# Side-chain variants of a minibinder against a DUF1877 protein

The target was a DUF1877 domain-containing protein from Pseudonocardiaceae.

Target sequence: MWRHPAEGGGGCDLDTVSPMGMTLGYVEVTPQQLDGVLNDGEKAEELYDEIASEDDALNGFVEKAWDGLQYLLDRAGVDVDLRMDGEPIDYDGEEYTGFDADLVRSIADALDAAPFEKLAAHYDPADMMARNVYPGIWDSHAEDELEYLRENYDTLRTFFATAARNGNAALGCFSF

Starting binder sequence: PETPEEQAYFDQKIEYLHVLLPRYKAASGKKRKQLKKFIYKIARKLHEEFPDSEELLRLIRIIKRVAP

Backbone model:
């Protein structure tokens, strides 16, 4: 079981400043909802917070795993950029990014074709430390850190697969 | 930073800037522009919060040289 600060995550949930580190999450939105916030960061924050607070909401909260997962995706040749593929929403607060329904489907397909074992083949704690992969914990308890990545990758795959099946978009929040 | 909480916050943001700079150098096109905007957003916010930090001022000089 992970015991990293990411377990206490809170950045993208309801707080503009994350005392527990830099985290990434997504919420499922309709295409119409996304269109309504693409040019208004305050509305994007309101929408994200509203959905993230729902008891039964589909959430793609991957905590602090975002950079480790990106490292593995890149090494495995999976053409998905968790933070940069979407449309940035200009805002002084947290970083919100819109992923339209076509992009959600494309990401879901790419992740479905890449089971975690394909990513895990590239796990290299020494290289991850040398390249400053956030949060810089890979050379301690390397087996536990790999399991942390697996758990969050499963969350990520489930989120995008479900949103794609629903014909929906996603709103990403990077808390820094 | 005056409190342990402020120091942890500051260190995290400094660490993240060090993560982003190499990625900016490796990126091109839209991703490069987005990374530059984000790097400066973080650096500006941090400078407003900690205007006298020597560590931050050194990093800002690096940022201006790398991502002018």
């Amino acid at each position: 079981m992970w015991r990293h600060p990411a377990e206490g995550g809170g950045g993208c949930d309801l707080d503009t400043v994350s005392p527990m580190g830099m985290t990434l999450g997504y919420v499922e939105v309709t295409p119409q909802q996304l269109d309504g916030v693409l040019n208004d960061g305050e509305k994007a924050e309101e929408l994200y917070d509203e959905i993230a607070s729902e008891d039964d909401a589909l959430n793609g909260f991957v905590e602090k795993a975002w950079d480790g997962l990106q490292y593995l995706l890149d090494r495995a040749g999976v053409d998905v950029d968790l933070r940069m593929d979407g449309e940035p929403i200009d805002y002084d607060g947290e970083e919100y990014t819109g992923f339209d329904a076509d992009l959600v489907r494309s990401i879901a397909d790419a992740l479905d074709a890449a089971p975690f074992e394909k990513l895990a083949a590239h796990y290299d704690p020494a290289d991850m430390m040398a390249r400053n992969v956030y949060p810089g914990i890979w050379d301690s308890h390397a087996e536990d850190e790999l399991e942390y990545l697996r758990e969050n990758y499963d969350t990520l795959r489930t989120f995008f697969a479900t949103a794609a099946r629903n014909g929906n978009a996603a709103l990403g929040c990077f808390s820094f | 930073p005056e409190t342990p909480e402020e120091q942890a916050y500051f260190d995290q943001k400094i660490e993240y800037l060090h993560v982003l700079l190499p990625r900016y150098k490796a990126a091109s096109g839209k991703k490069r522009k987005q990374l530059k905007k984000f790097i400066y957003k973080i650096a500006r916010k941090l400078h407003e919060e900690f205007p006298d930090s020597e560590e931050l001022l050194r990093l800002i000089r690096i940022i201006k040289r790398v991502a002018p």

All structures and binding effects described here were predicted by computation rather than measured.

## R23P

R23, in the binder's first helix, formed a salt bridge with target D67 and was changed to proline. The variant scored far below the starting design, which remained the reference for comparison. It could not be placed reliably on the target. Proline removes the charge and tends to disrupt helices, and either effect may have contributed.

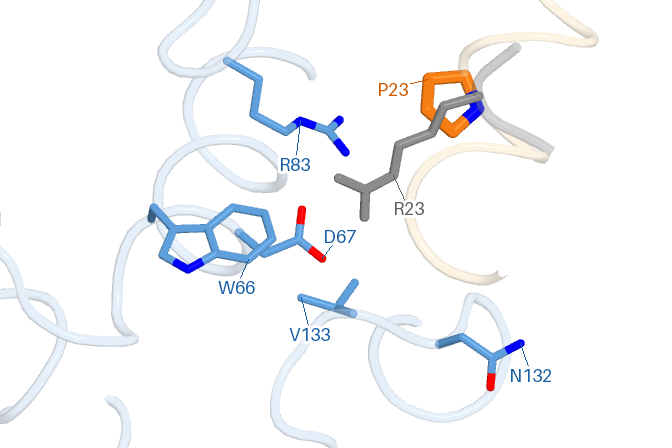
Binder mutation R23P, with the old side chain in gray, the new one in orange and target W66, D67, R83, N132 and V133 in blue. The close-ups each come from a single predicted structure, whose polar contacts are dashed; the discussion ignores those that don't recur across predictions.

## L20K

Lysine replaced L20, a first-helix residue with no persistent target contact. The mutation was predicted to impair binding, and the binding arrangement became uncertain. No lost contact at this position explained the result, although the leucine may have supported the binder's own hydrophobic packing.

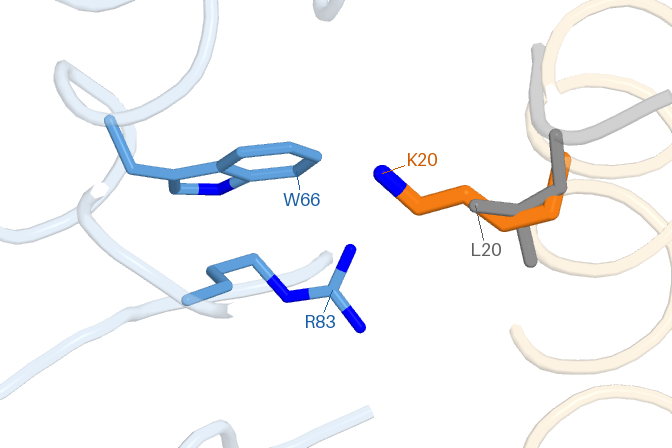
Binder mutation L20K, shown with target W66 and R83.

## Y16W

Y16 in the first helix lay against target M22, W66 and F174 and hydrogen-bonded to target R83. With tryptophan in its place, the modelled interaction got stronger, and this variant became the reference.

W16 contacted target M22, W66 and Y134. Elsewhere, binder K30 gained a hydrogen bond to the backbone of target G86, while binder Q12 lost its bond to target Y134. The broad indole ring plausibly suited this patch of methionine and aromatic residues, though the gain may also have reflected the accompanying adjustments.

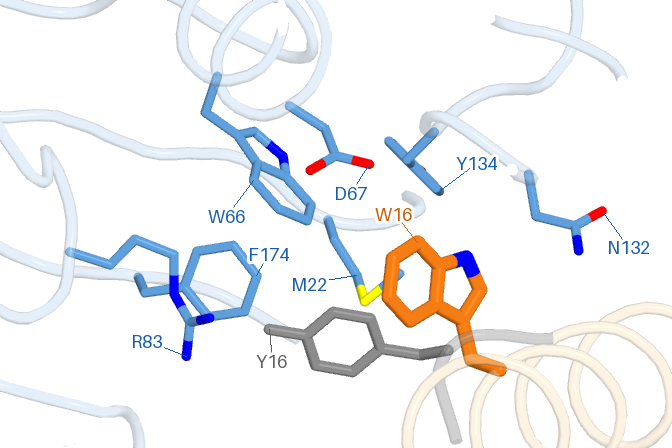
Binder mutation Y16W among target residues including M22, W66, R83, Y134 and F174.

## L35A

In the binder's second helix, L35 rested against target M84. Shortening it to alanine was predicted to impair binding severely. No dependable model of the complex emerged, probably because a methyl group could not reach the methionine and bury it as leucine had.

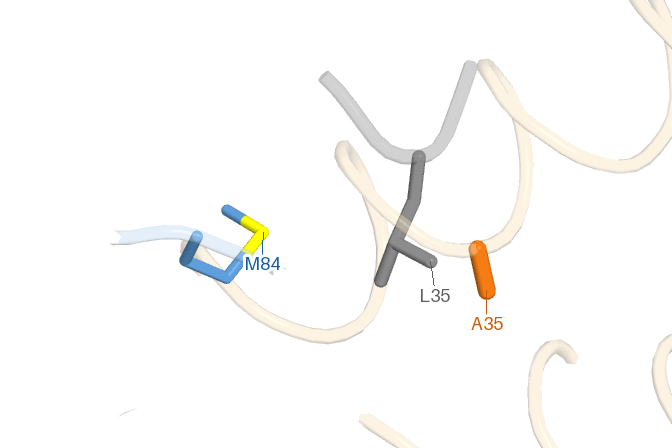
Binder mutation L35A beside target M84.

## K31H

Histidine was substituted for second-helix K31, which in the starting complex touched target D81 and M84 and formed a salt bridge with the aspartate. This variant fell far below the reference, and its position on the target was unresolved. Being shorter and mostly uncharged at neutral pH, histidine was presumably a poor partner for target D81.

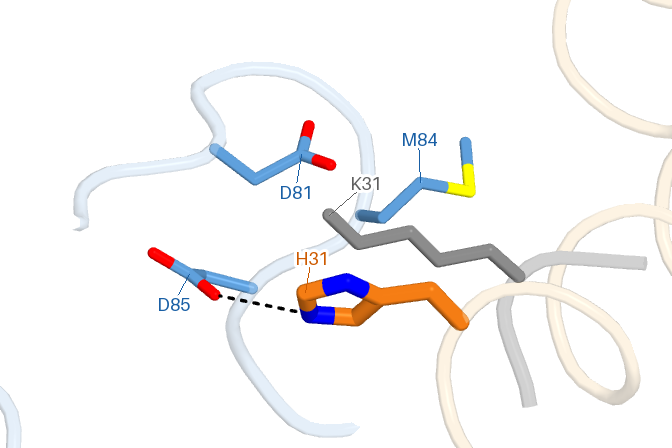
Binder mutation K31H with target D81, M84 and D85.

## K45I

K45, farther along the second helix, only grazed target F176. Its replacement by isoleucine was predicted to improve binding, making Y16W/K45I the reference. I45 packed against target F176, suggesting that a compact hydrocarbon side chain covered the phenyl ring better than a flexible, charged one.

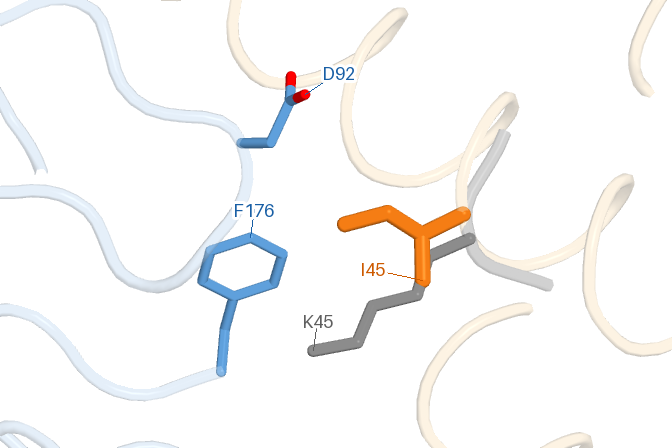
Binder mutation K45I with target D92 and F176.

## P22R

P22 in the first helix had no lasting contact with the target and was exchanged for arginine. The modelled interaction got weaker. R22 did form a hydrogen bond with target N132, so the contacts alone did not account for the decline.

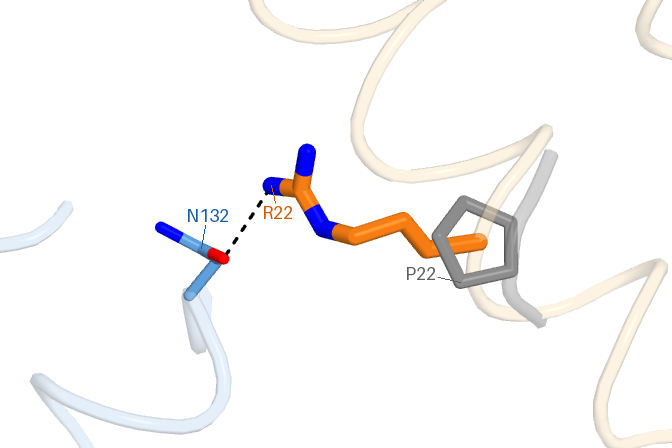
Binder mutation P22R near target N132.

## I42L

Second-helix I42, which leaned on target F176, was changed to its isomer leucine. The variant scored above the reference and was carried forward as Y16W/I42L/K45I. L42 still met target F176, while binder F38 lost its contact with target R83. No new partner explained the gain; leucine may have fitted the ring better or helped through its greater preference for helices.

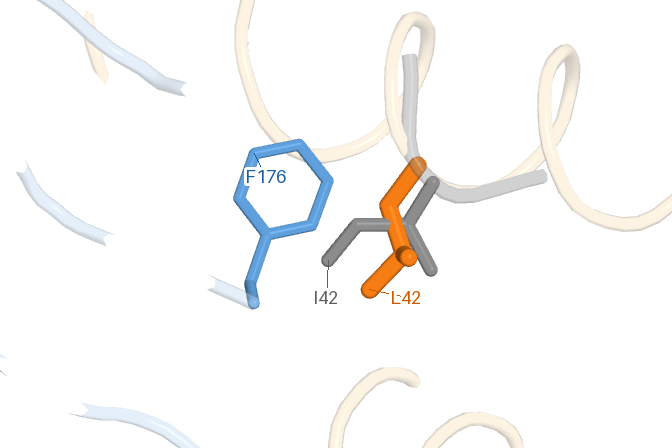
Binder mutation I42L beside target F176.

## P22R in the Y16W/I42L/K45I background

Arginine was again substituted for binder P22, which still lacked a stable target partner. This time the variant scored far below the reference. The hydrogen bond to target N132 reappeared, but binder K30 lost one to the backbone of target D85. Taken together, the two P22R variants suggested that proline helped set a useful local shape, for which an added polar contact did not compensate.

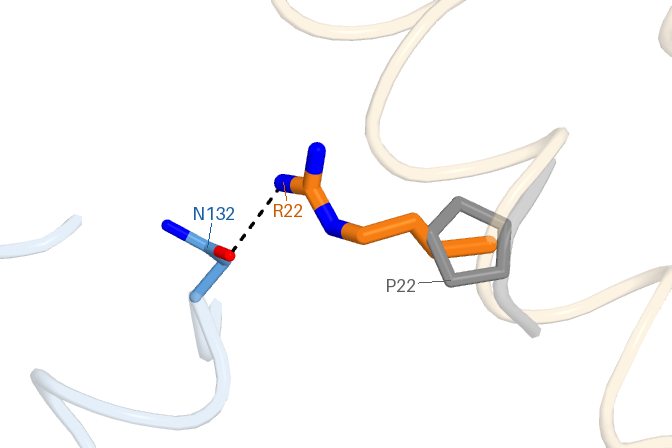
Binder mutation P22R, drawn with target N132.

## R23M

By this stage binder R23 both paired with target D67 and hydrogen-bonded to the backbone of target N132. Methionine in its place made the modelled interaction much weaker and left the binder without a well-defined placement. Methionine is long and well tolerated in helices, so this result, alongside R23P, pointed to a need for arginine's charged, hydrogen-bonding tip.

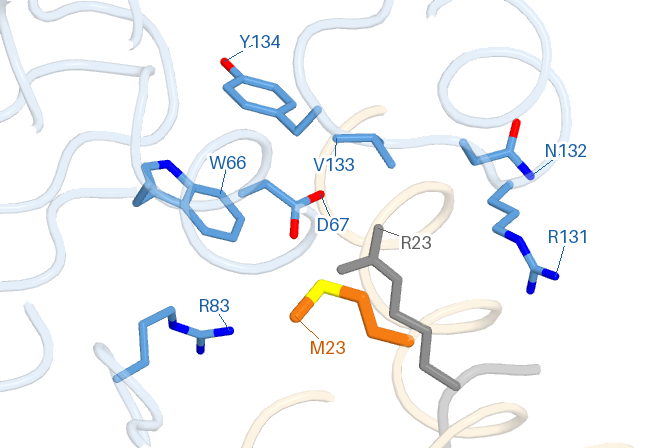
Binder mutation R23M among target residues including W66, D67, R83 and N132.

## F38M

F38 in the second helix sat against target E95, F174 and F176. Mutation to methionine was predicted to impair binding greatly. M38 touched target R83, F174 and F176, but binder K41 lost its salt bridge to target E95, and binder I45 no longer packed against target F176. The flat, rigid phenyl ring had probably organized these neighboring contacts in a way a flexible chain could not.

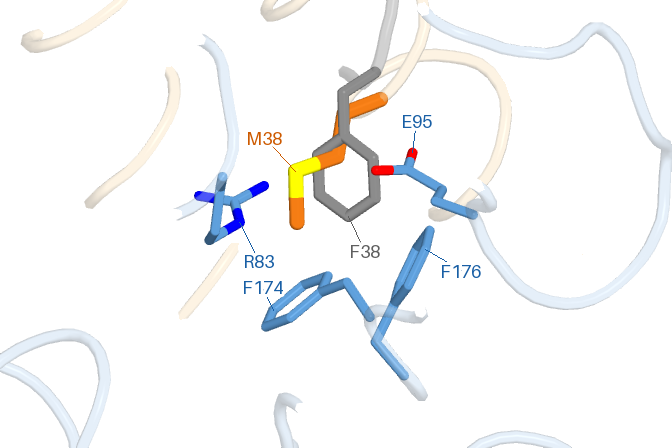
Binder mutation F38M with target R83, E95, F174 and F176.

## W16Y

Binder W16, in contact with target M22, W66 and Y134, was returned to tyrosine. The variant scored about level with the reference, which kept its tryptophan.

Y16 again packed against target M22, W66 and F174 and hydrogen-bonded to target R83. Binder Q34 gained contact with target P88, and binder K41 lost contact with target D92. Either aromatic residue appeared adequate here, so tryptophan's earlier advantage may have depended on the surrounding sequence.

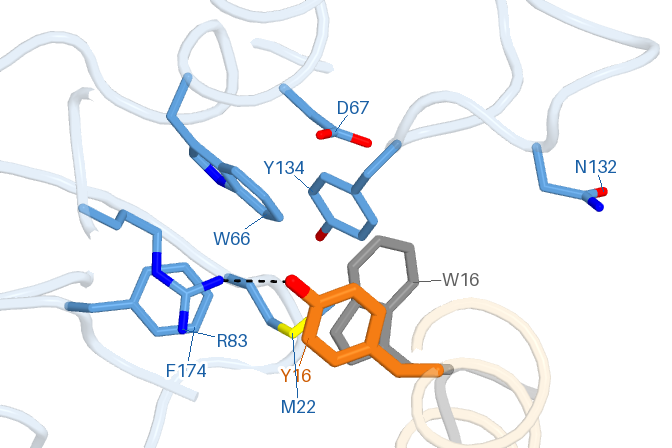
Binder mutation W16Y among target residues including M22, W66, R83, Y134 and F174.

## W16V

The same binder tryptophan, lying against target M22, W66 and Y134, was next changed to valine. The modelled interaction weakened sharply, and no reliable bound arrangement was found. Hydrophobic character alone seemed insufficient, since valine lacks the reach and flat face shared by tyrosine and tryptophan.

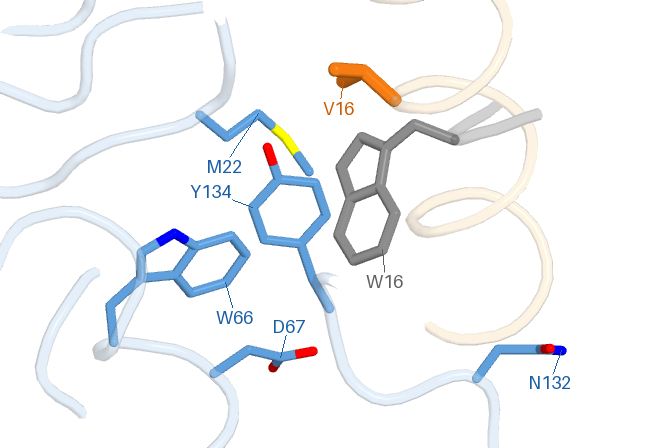
Binder mutation W16V with target M22, W66, D67, N132 and Y134.

## K41T

Second-helix K41 hydrogen-bonded to the backbone of target Y91, G93 and E94, lay against target D92, E95 and F176, and formed a salt bridge with that same E95. A variant with threonine here scored far below the reference.

T41 retained only the contact with target F176, and the binder shifted. Binder K30 traded its backbone bonds to target D85 and G86 for a salt bridge with D85. Binder K31 lost its packing against target D81 and gained a salt bridge to target D74, while binder F38 reached target W66. These new contacts apparently could not replace a long, positive side chain anchored in the acidic loop.

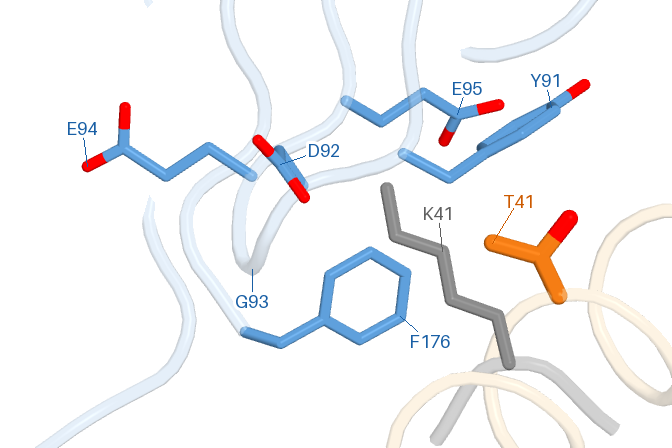
Binder mutation K41T with target Y91, D92, G93, E94, E95 and F176.

## F38Y

Changing binder F38 to tyrosine added a hydroxyl to the ring that met target E95, F174 and F176. The mutation was predicted to impair binding. Y38 kept those partners and added target R83, but the salt bridge between binder K41 and target E95 disappeared, as it had with F38M. The hydroxyl may have disturbed the geometry of that nearby charge pair.

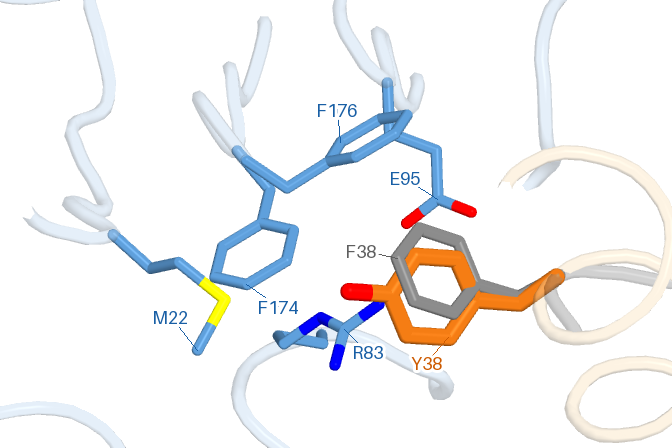
Binder mutation F38Y with target M22, R83, E95, F174 and F176.

## The Y16W/I42L/K45I design

The highest-ranked design carried Y16W/I42L/K45I. It scored far above the starting binder, and its interface was predicted with confidence.

Final binder sequence: PETPEEQAYFDQKIEWLHVLLPRYKAASGKKRKQLKKFIYKLARILHEEFPDSEELLRLIRIIKRVAP

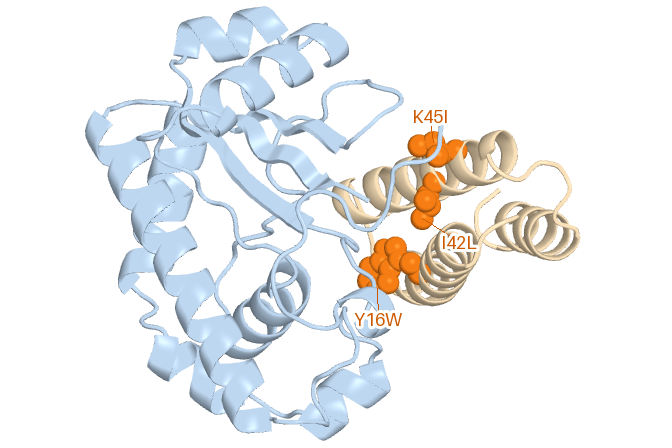
The whole final complex, with the target in pale blue, the binder in pale orange and the side chains that differ from the start as orange spheres.

## What the predictions favored

The predictions favored a large aromatic residue, tryptophan or tyrosine, at binder position 16 against target M22 and W66. Along the second helix they favored leucine at 35 against target M84, phenylalanine at 38 against target F174 and F176, and leucine at 42 with isoleucine at 45 around target F176.

Beside this hydrophobic packing, the preferred binder presented long, positive side chains to acidic target residues: arginine at 23 to D67, lysine at 31 to D81, and lysine at 41 to E95 and the preceding loop.

The changes to avoid in the binder, by these predictions, were removing those charges, placing small residues at 16 or 35, and exchanging F38 even for methionine or tyrosine. Binder L20 and P22 also fared better than the charged replacements tried, although neither made steady contact with the target.